The target is the bacterial abasic site processing protein.

Target sequence: MLRRRRISSPPMCGRYTLTDPEAIRLRFTLTPMTETRIVPRFNIAPSQMIPMVVEKPVGRALVEARWGFQPAWMRETATRPPPINARAEGIAKSKLFRRALERGRCLIPADGFYEWAVVPGAKRKQPYFIRLKSGGLFGFAGLATGPSDDHPATCAIITTAPNAVTGAIHDRMPVILHRDDEDCWLDPDWHDVTEIERLLQPYQAEAMEAFPVSSAVSSHVNDGPDLVAPVEMPGRLAL

Starting binder sequence: MTFEEFLNKSGLSEKQIKRFLKAAEKRGIDDDDLLAIFKEYYGDPTKESIRKFILGFINTDDDDDFSIFR

Predicted structure:
Amino acid sequence: MLRRRRISSPPMCGRYTLTDPEAIRLRFTLTPMTETRIVPRFNIAPSQMIPMVVEKPVGRALVEARWGFQPAWMRETATRPPPINARAEGIAKSKLFRRALERGRCLIPADGFYEWAVVPGAKRKQPYFIRLKSGGLFGFAGLATGPSDDHPATCAIITTAPNAVTGAIHDRMPVILHRDDEDCWLDPDWHDVTEIERLLQPYQAEAMEAFPVSSAVSSHVNDGPDLVAPVEMPGRLAL
Amino acid sequence: MTFEEFLNKSGLSEKQIKRFLKAAEKRGIDDDDLLAIFKEYYGDPTKESIRKFILGFINTDDDDDFSIFR
């Protein structure tokens, strides 16, 4: 058993925000009846229940899933944590995710995400908040499975190579789907995983911005609007 | 290790192995995929860990894999 005492940062592509949940219904064209007990969240972390948009026969629904993709056959038997991310590169041939890419696509509403930058000579990484310049909601490309028996549905966020904004901070970013691609992404009759894979690209950098934020976000127990407030830091990597 | 060696190490019956392979096939997961998934999420290939992996497929129904979309 390894004991680690050093300061560590959250896993890559492992923290995000959904601060305007009231806007989800209109933004994603949900059916009028929805589960709406969603409060603003400023520090969403792995293993938590998160909202996702799925296409059902009755229309688009907002449902909850645990962040950490875990098929039923794995649920009581695997000894390692379920993946929170699925890499876009090669996903159409992915051992774990190929079937979900074909049949289990979802959107994960968000309005920004955090990444931690290495700061030369510093003991701790510097968190940055990354969002659309418009400030609006967007959808991460997600993959979901379940629910099964008394276990919840689970999901992962697809990741890709970074654009220039995120790349100044970290070597991966979540896939943010262009709004025009959301309908086909959610289309339950679209099964051509090679064509589907082509949607999984870095979002355009010119539409995005990043700024440093308080290290308070590093602790998953903190949650509040001050976590997305810009800070002034020497050696800032902001774009 | 080869997939055949993996299956043999489980000590499971031929009937159980046949059920496992059918359950994996219904999920579109081939032999190489099964070994790679095991290595990544189950770790060392002991008799116990291999049995847990195989029985996980036997004891679950692929019909529930995407039930949230129905």

Nothing here was measured: all structures and effects on binding are computational predictions.

## G28→A and F69→M

How do G28→A and F69→M affect the favorability of binding? The prediction is about the same as for the starting design, which remains the reference, our best design so far.

In a binder loop, A28 keeps glycine's backbone hydrogen bond to the target's R98. At the binder's tail, F69 rests against target residues V54, G104, R105 and A144, while methionine retains only V54 and G104. A flexible hydrophobic chain seems an adequate substitute here.

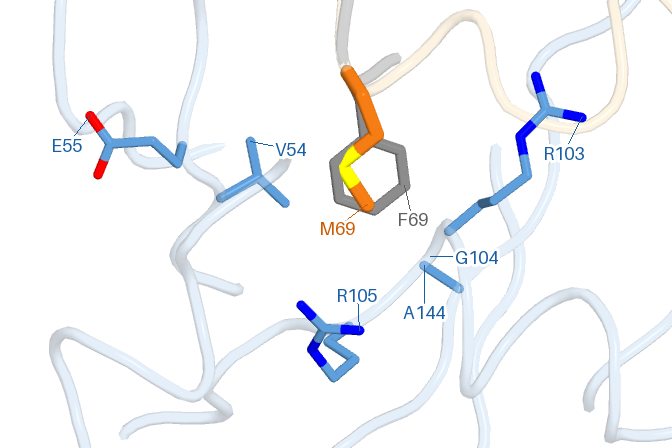
F69→M beside the target's V54, G104, R105 and A144, with the old side chain gray, the new one orange and target residues blue. The close-ups each come from a single predicted structure, whose polar contacts are dashed; the text counts only contacts that most of the models share.

## A23→S and A36→S

What consequence do A23→S and A36→S have for binding? It is predicted to strengthen, and this variant becomes the reference.

Position 23, in the binder's second helix, has no steady target contact before or after. In the third helix, S36 lies against the target's K95 just as alanine did. Elsewhere, binder R27 gains a backbone hydrogen bond to target R99, while binder D64 approaches the like-charged target D149. These contacts do not clearly explain the gain, and neither serine can be credited alone.

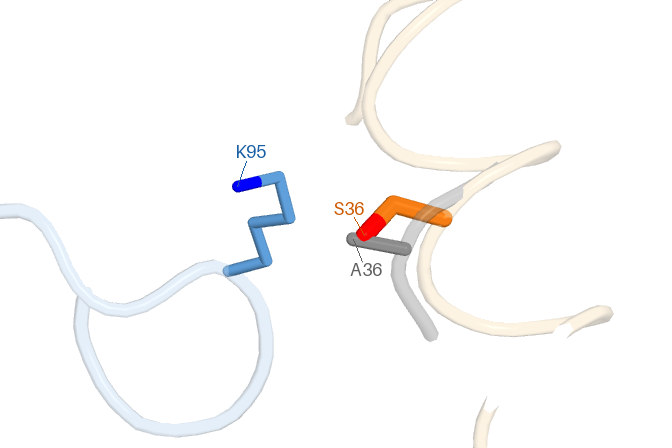
A36→S beside the target's K95.

## D65→I and F66→V

Would ordering D65→I with F66→V give you a better binder? No, it is predicted to be far worse.

In the binder's last helix, D65 forms a salt bridge with target R99 and backbone hydrogen bonds to T145 and G146, while F66 covers R99, A100, R103 and G104. Isoleucine loses those polar bonds and moves onto part of F66's patch, and valine only grazes R99. Binder R27 also loses R99. Removing both the charge and the ring probably unsettles this region.

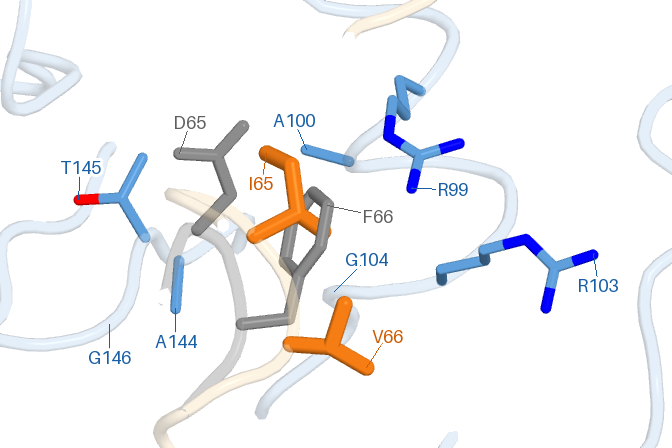
D65→I and F66→V among the target's R99, A100, R103, G104, T145 and G146.

## G56→S and D64→N

Do G56→S and D64→N compromise recognition of the target? Yes, predicted recognition suffers.

G56, in the binder's fourth helix, scarcely reaches the target's W73, whereas serine presses against it. N64 removes a like-charge pairing with target D149 but only brushes G146, P147 and S148. Binder R27 loses its backbone bond to R99. Relieving a possible repulsion is not enough to help this pair.

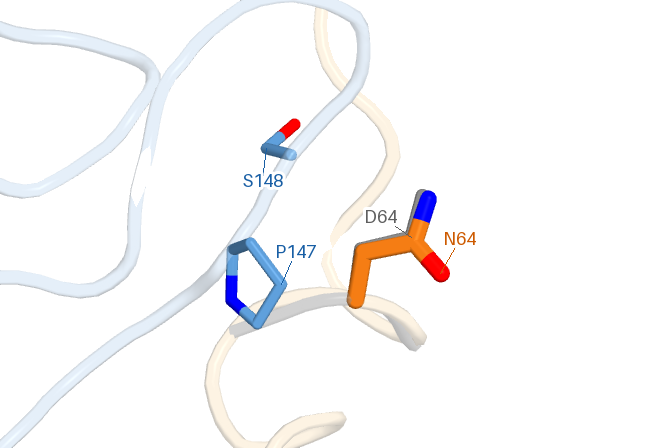
D64→N near the target's P147 and S148.

## F53→L and G56→S

Do F53→L and G56→S damage binding? They do, according to the prediction.

Both positions face the target's W73 from the fourth helix. Leucine keeps the contact phenylalanine made, and S56 now both touches W73 and hydrogen-bonds to its backbone. Binder R27 again loses its bond to R99. A new hydrogen bond does not guarantee a gain, though either substitution could be responsible for the decline.

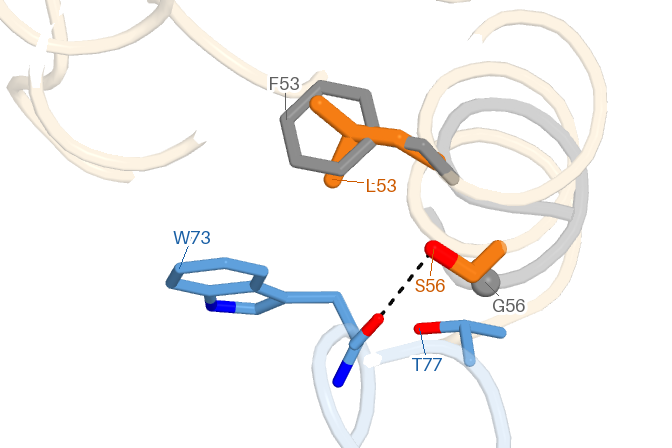
F53→L and G56→S near the target's W73 and T77.

## F57→M

Does binding drop with F57→M? Yes, it drops in the model.

Also in the fourth helix, F57 lies against the target's W73, and so does methionine. Since the partner is unchanged, the difference may lie in the fit: a rigid phenyl ring offers tryptophan a broad face that a flexible chain cannot match.

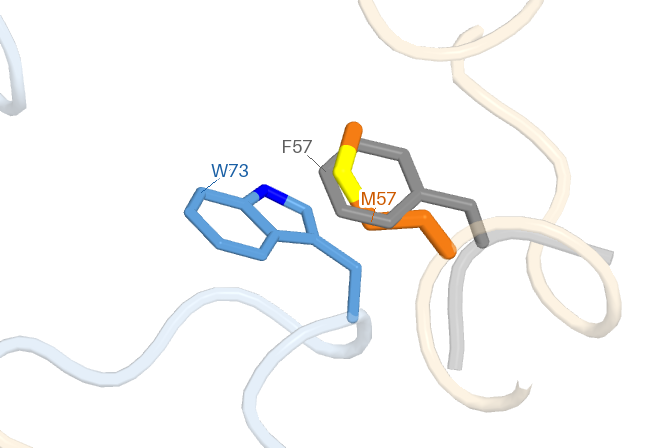
F57→M beside the target's W73.

## I37→Q

How does I37→Q affect the favorability of binding? The computed result is essentially unchanged, so the reference keeps isoleucine.

From the third helix, I37 touches the target's W73 and K95. Glutamine instead hydrogen-bonds to the K95 backbone and rests against L96. Nearby contacts shuffle too, with binder E40 gaining L96 as Y41 loses it. The polar bond may compensate for lost hydrophobic contact.

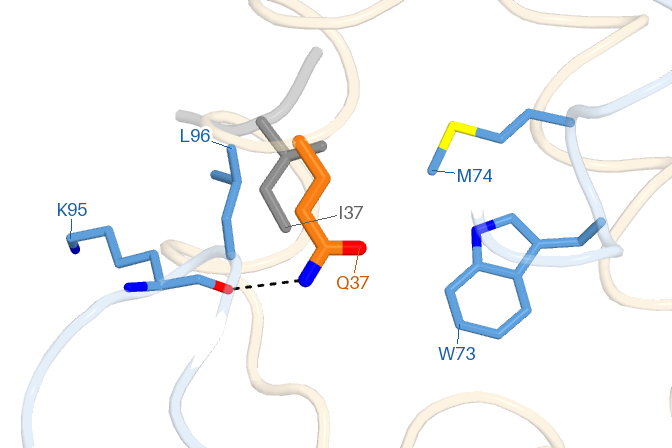
I37→Q among the target's W73, M74, K95 and L96.

## D65→E

What does D65→E do to binding? Very little is predicted to change, and aspartate stays.

Glutamate preserves the salt bridge with target R99 and the backbone bonds to T145 and G146, although it no longer nestles against R99. Compared with the earlier isoleucine variant, which also changed F66, this suggests that negative charge matters more here than exact length.

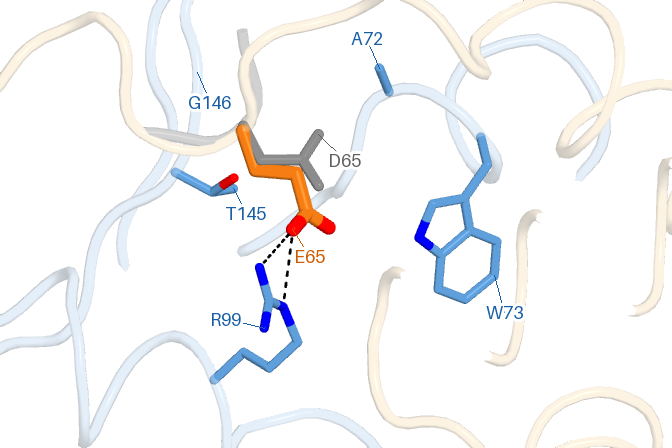
D65→E near the target's R99, T145 and G146.

## Y41→S and D64→R

Would Y41→S with D64→R be a better binder to order? No, the prediction is much worse.

Y41 reaches from the third helix to the target's M74, R80, P83 and L96. Serine loses all that side-chain packing, leaving backbone bonds to T79 and R80. Meanwhile, R64 turns the like-charge pairing with target D149 into a salt bridge. Losing the buried ring probably outweighs that attraction, though the substitutions are not tested separately.

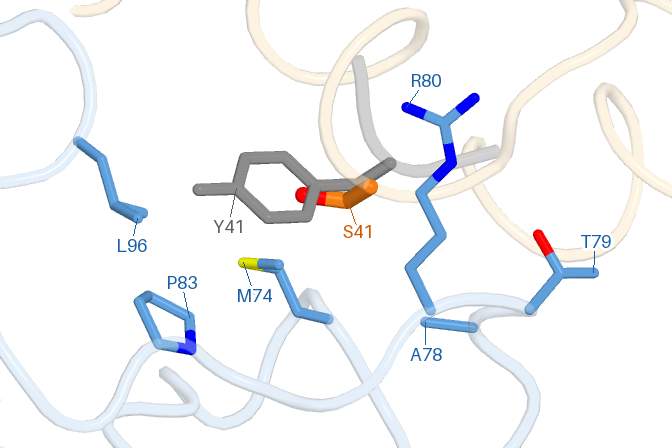
Y41→S among the target's M74, T79, R80, P83 and L96.

## G56→S and F57→M

Do G56→S and F57→M compromise recognition? Yes, modelled recognition is weaker.

Serine makes closer contact with the target's W73 than glycine did, and methionine touches it in place of phenylalanine. F57→M is already predicted to weaken binding alone, and adding serine next door does not rescue it.

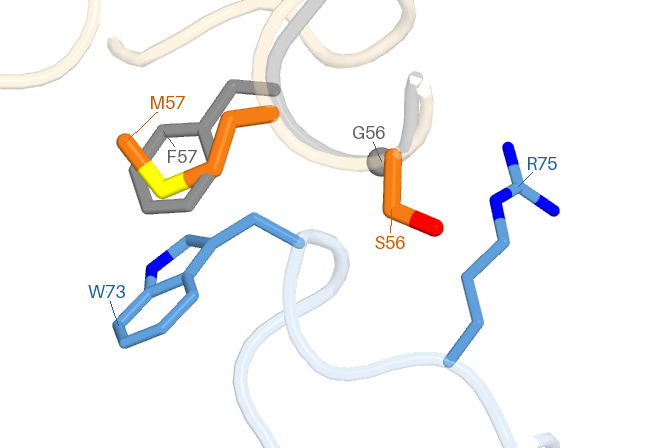
G56→S and F57→M near the target's W73 and R75.

## E40→D

Does E40→D damage binding? It doesn't; predicted binding is stable, and the reference is unchanged.

In the third helix, E40 makes only glancing contact with the target's R80. With aspartate, the binder's backbone hydrogen-bonds to that arginine. The charge is conserved and the bond needs no particular side chain, which may explain why shortening it matters little.

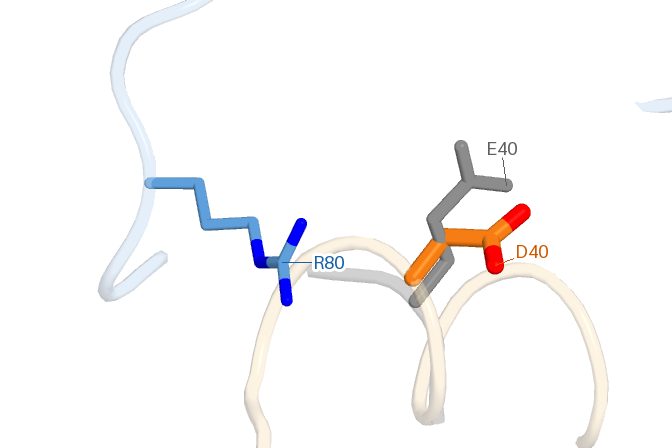
E40→D beside the target's R80.

## F57→Y

Does binding drop with F57→Y? Yes, it is computed to fall.

Tyrosine still lies against the target's W73, while farther away binder S67 loses a backbone bond to target G146. Aromatic character alone is evidently insufficient. The added hydroxyl may fit poorly in a spot suited to plain phenylalanine, although the contacts do not show why.

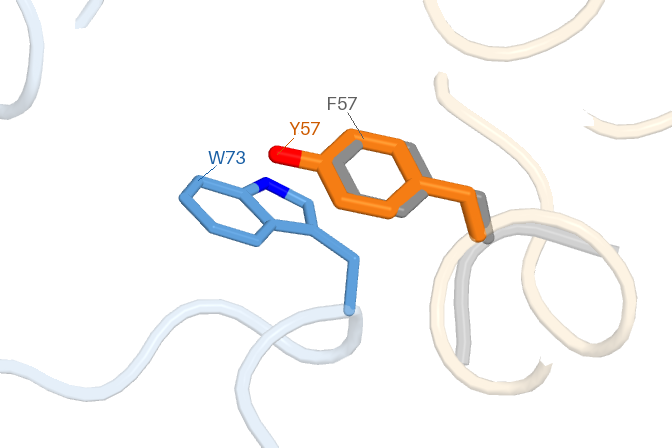
F57→Y beside the target's W73.

## F53→E and F57→L

How do F53→E and F57→L affect the favorability of binding? Predicted favorability falls sharply.

In the reference, both phenylalanines touch the target's W73. The variant cannot be placed reliably on the target, so its contacts are unknown. Replacing one ring with a charge and the other with a smaller side chain plausibly dismantles the hydrophobic surface for W73, and could also disturb the binder's fold.

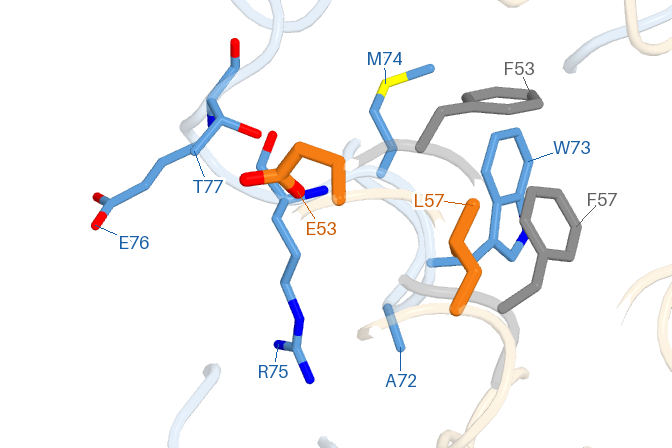
F53→E and F57→L laid onto the reference's pose, near the target's W73, M74 and T77.

## Y42→F and F66→L

What consequence do Y42→F and F66→L have for binding? It is expected to weaken.

In the third helix, F42 keeps tyrosine's contacts with the target's M74 and A78 and adds T77. L66, however, holds only R103, giving up R99, A100 and G104. Binder D62 gains a salt bridge to R99 while R27 loses its hold there. Reduced coverage at 66 is the likelier cause, echoing the valine variant, though neither variant isolates it.

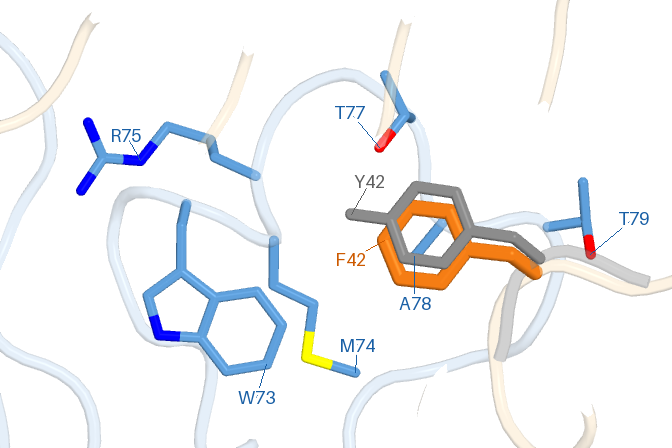
Y42→F near the target's M74, T77 and A78.

## G56→S

Would ordering G56→S by itself give you a better binder? No, a worse one is predicted.

Serine again presses on the target's W73, which glycine hardly reaches, and binder Y42 gains a hydrogen bond to the W73 backbone. Serine is now isolated as unfavorable, consistent with the earlier pairs containing it. Glycine may leave room that W73 needs to settle against the helix.

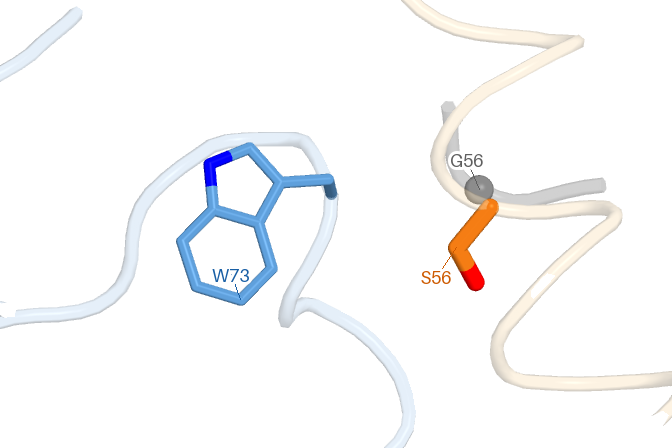
G56→S beside the target's W73.

## I29→F

Does I29→F compromise recognition? No, predicted recognition improves, and this variant becomes the reference, retaining S23 and S36.

From the loop between the second and third helices, I29 touches the target's W73. Phenylalanine keeps that partner, and its larger, flat surface probably covers the tryptophan better. Binder D64 also loses its like-charge pairing with target D149, but that has happened in other variants without benefit.

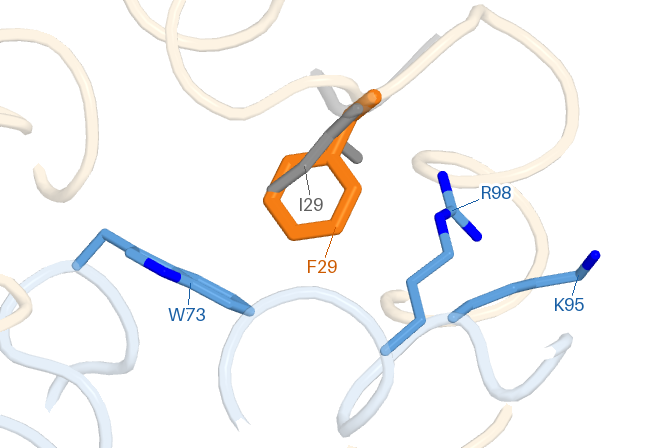
I29→F near the target's W73, K95 and R98.

## R27→K and D64→S

Do R27→K and D64→S damage binding? They do; modelled binding suffers against the new reference.

In the second helix, R27 lies against the target's W73 and R99, despite sharing R99's charge. Lysine keeps W73 and the backbone bond to R99 but loses side-chain contact with R99, as does binder D65. S64 settles against target S148, which aspartate only skimmed. Arginine's flat end may stack usefully on R99, but the serine could share the blame.

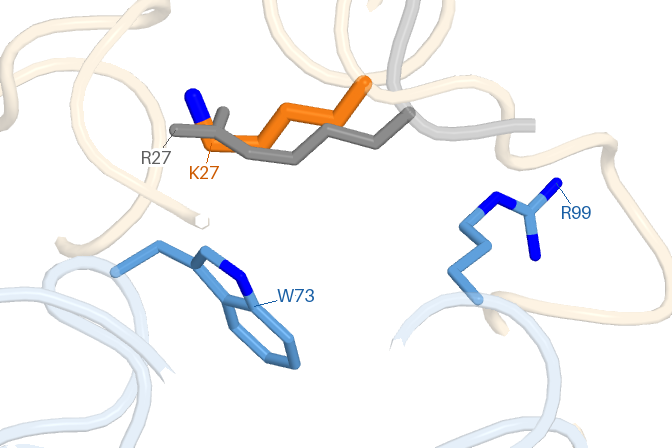
R27→K beside the target's W73 and R99.

## F57→M alongside F29

With F29 in place, does binding drop with F57→M? Yes, predicted binding drops again.

Methionine retains contact with the target's W73, and binder F53 and T60 now touch it too. Neither these neighbors nor the ring at 29 appear to make up for phenylalanine at 57.

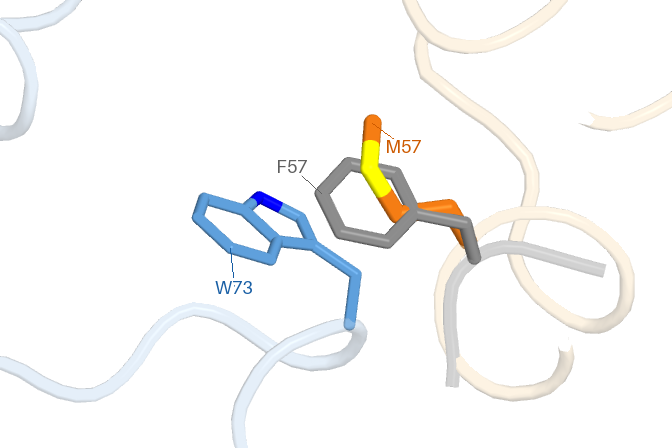
F57→M beside the target's W73.

## What this target wants

The best design overall carries A23→S, I29→F and A36→S. It is predicted to bind better than the starting design, with a confidently modelled interface.

Final binder sequence: MTFEEFLNKSGLSEKQIKRFLKSAEKRGFDDDDLLSIFKEYYGDPTKESIRKFILGFINTDDDDDFSIFR

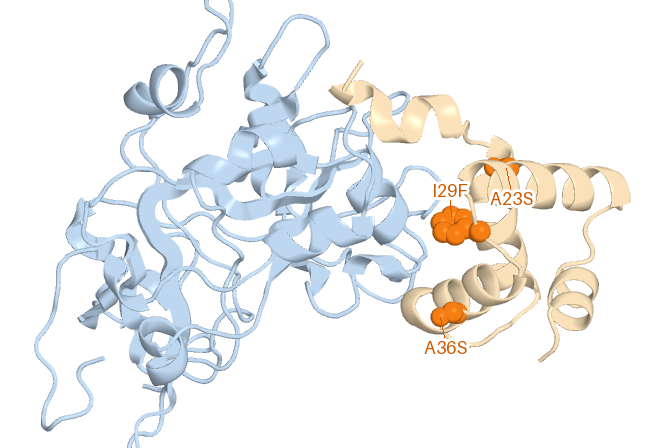
The final complex, with the target pale blue, the binder pale orange and side chains that differ from the start as orange spheres.

The predictions favor a closely fitted hydrophobic surface around the target's W73: phenylalanine at binder positions 29 and 57, with glycine at 56. Methionine or tyrosine at 57 and serine at 56 each lower predicted binding despite keeping or adding contact. F53 is also worth retaining, though it is only tested alongside other substitutions.

They also favor large rings at binder Y41, against the target's M74, R80, P83 and L96, and at F66, against R99, A100, R103 and G104. Beside target R99, they support an acidic residue at 65 and arginine at 27. The evidence for Y41, F66 and R27 comes from paired substitutions, as does the benefit of S23 and S36.

The binder's tail completes the modelled interface, with S67 bonding to the target backbone at G146 and P147, I68 against M52 and V63, and F69 against V54. There appears to be latitude at binder positions 28, 37, 40 and 69, while no variant altering D64 improves on its reference. Above all, the predictions argue against shrinking the aromatic anchors, crowding W73 at position 56, or counting on an extra hydrogen bond or salt bridge to repay lost packing.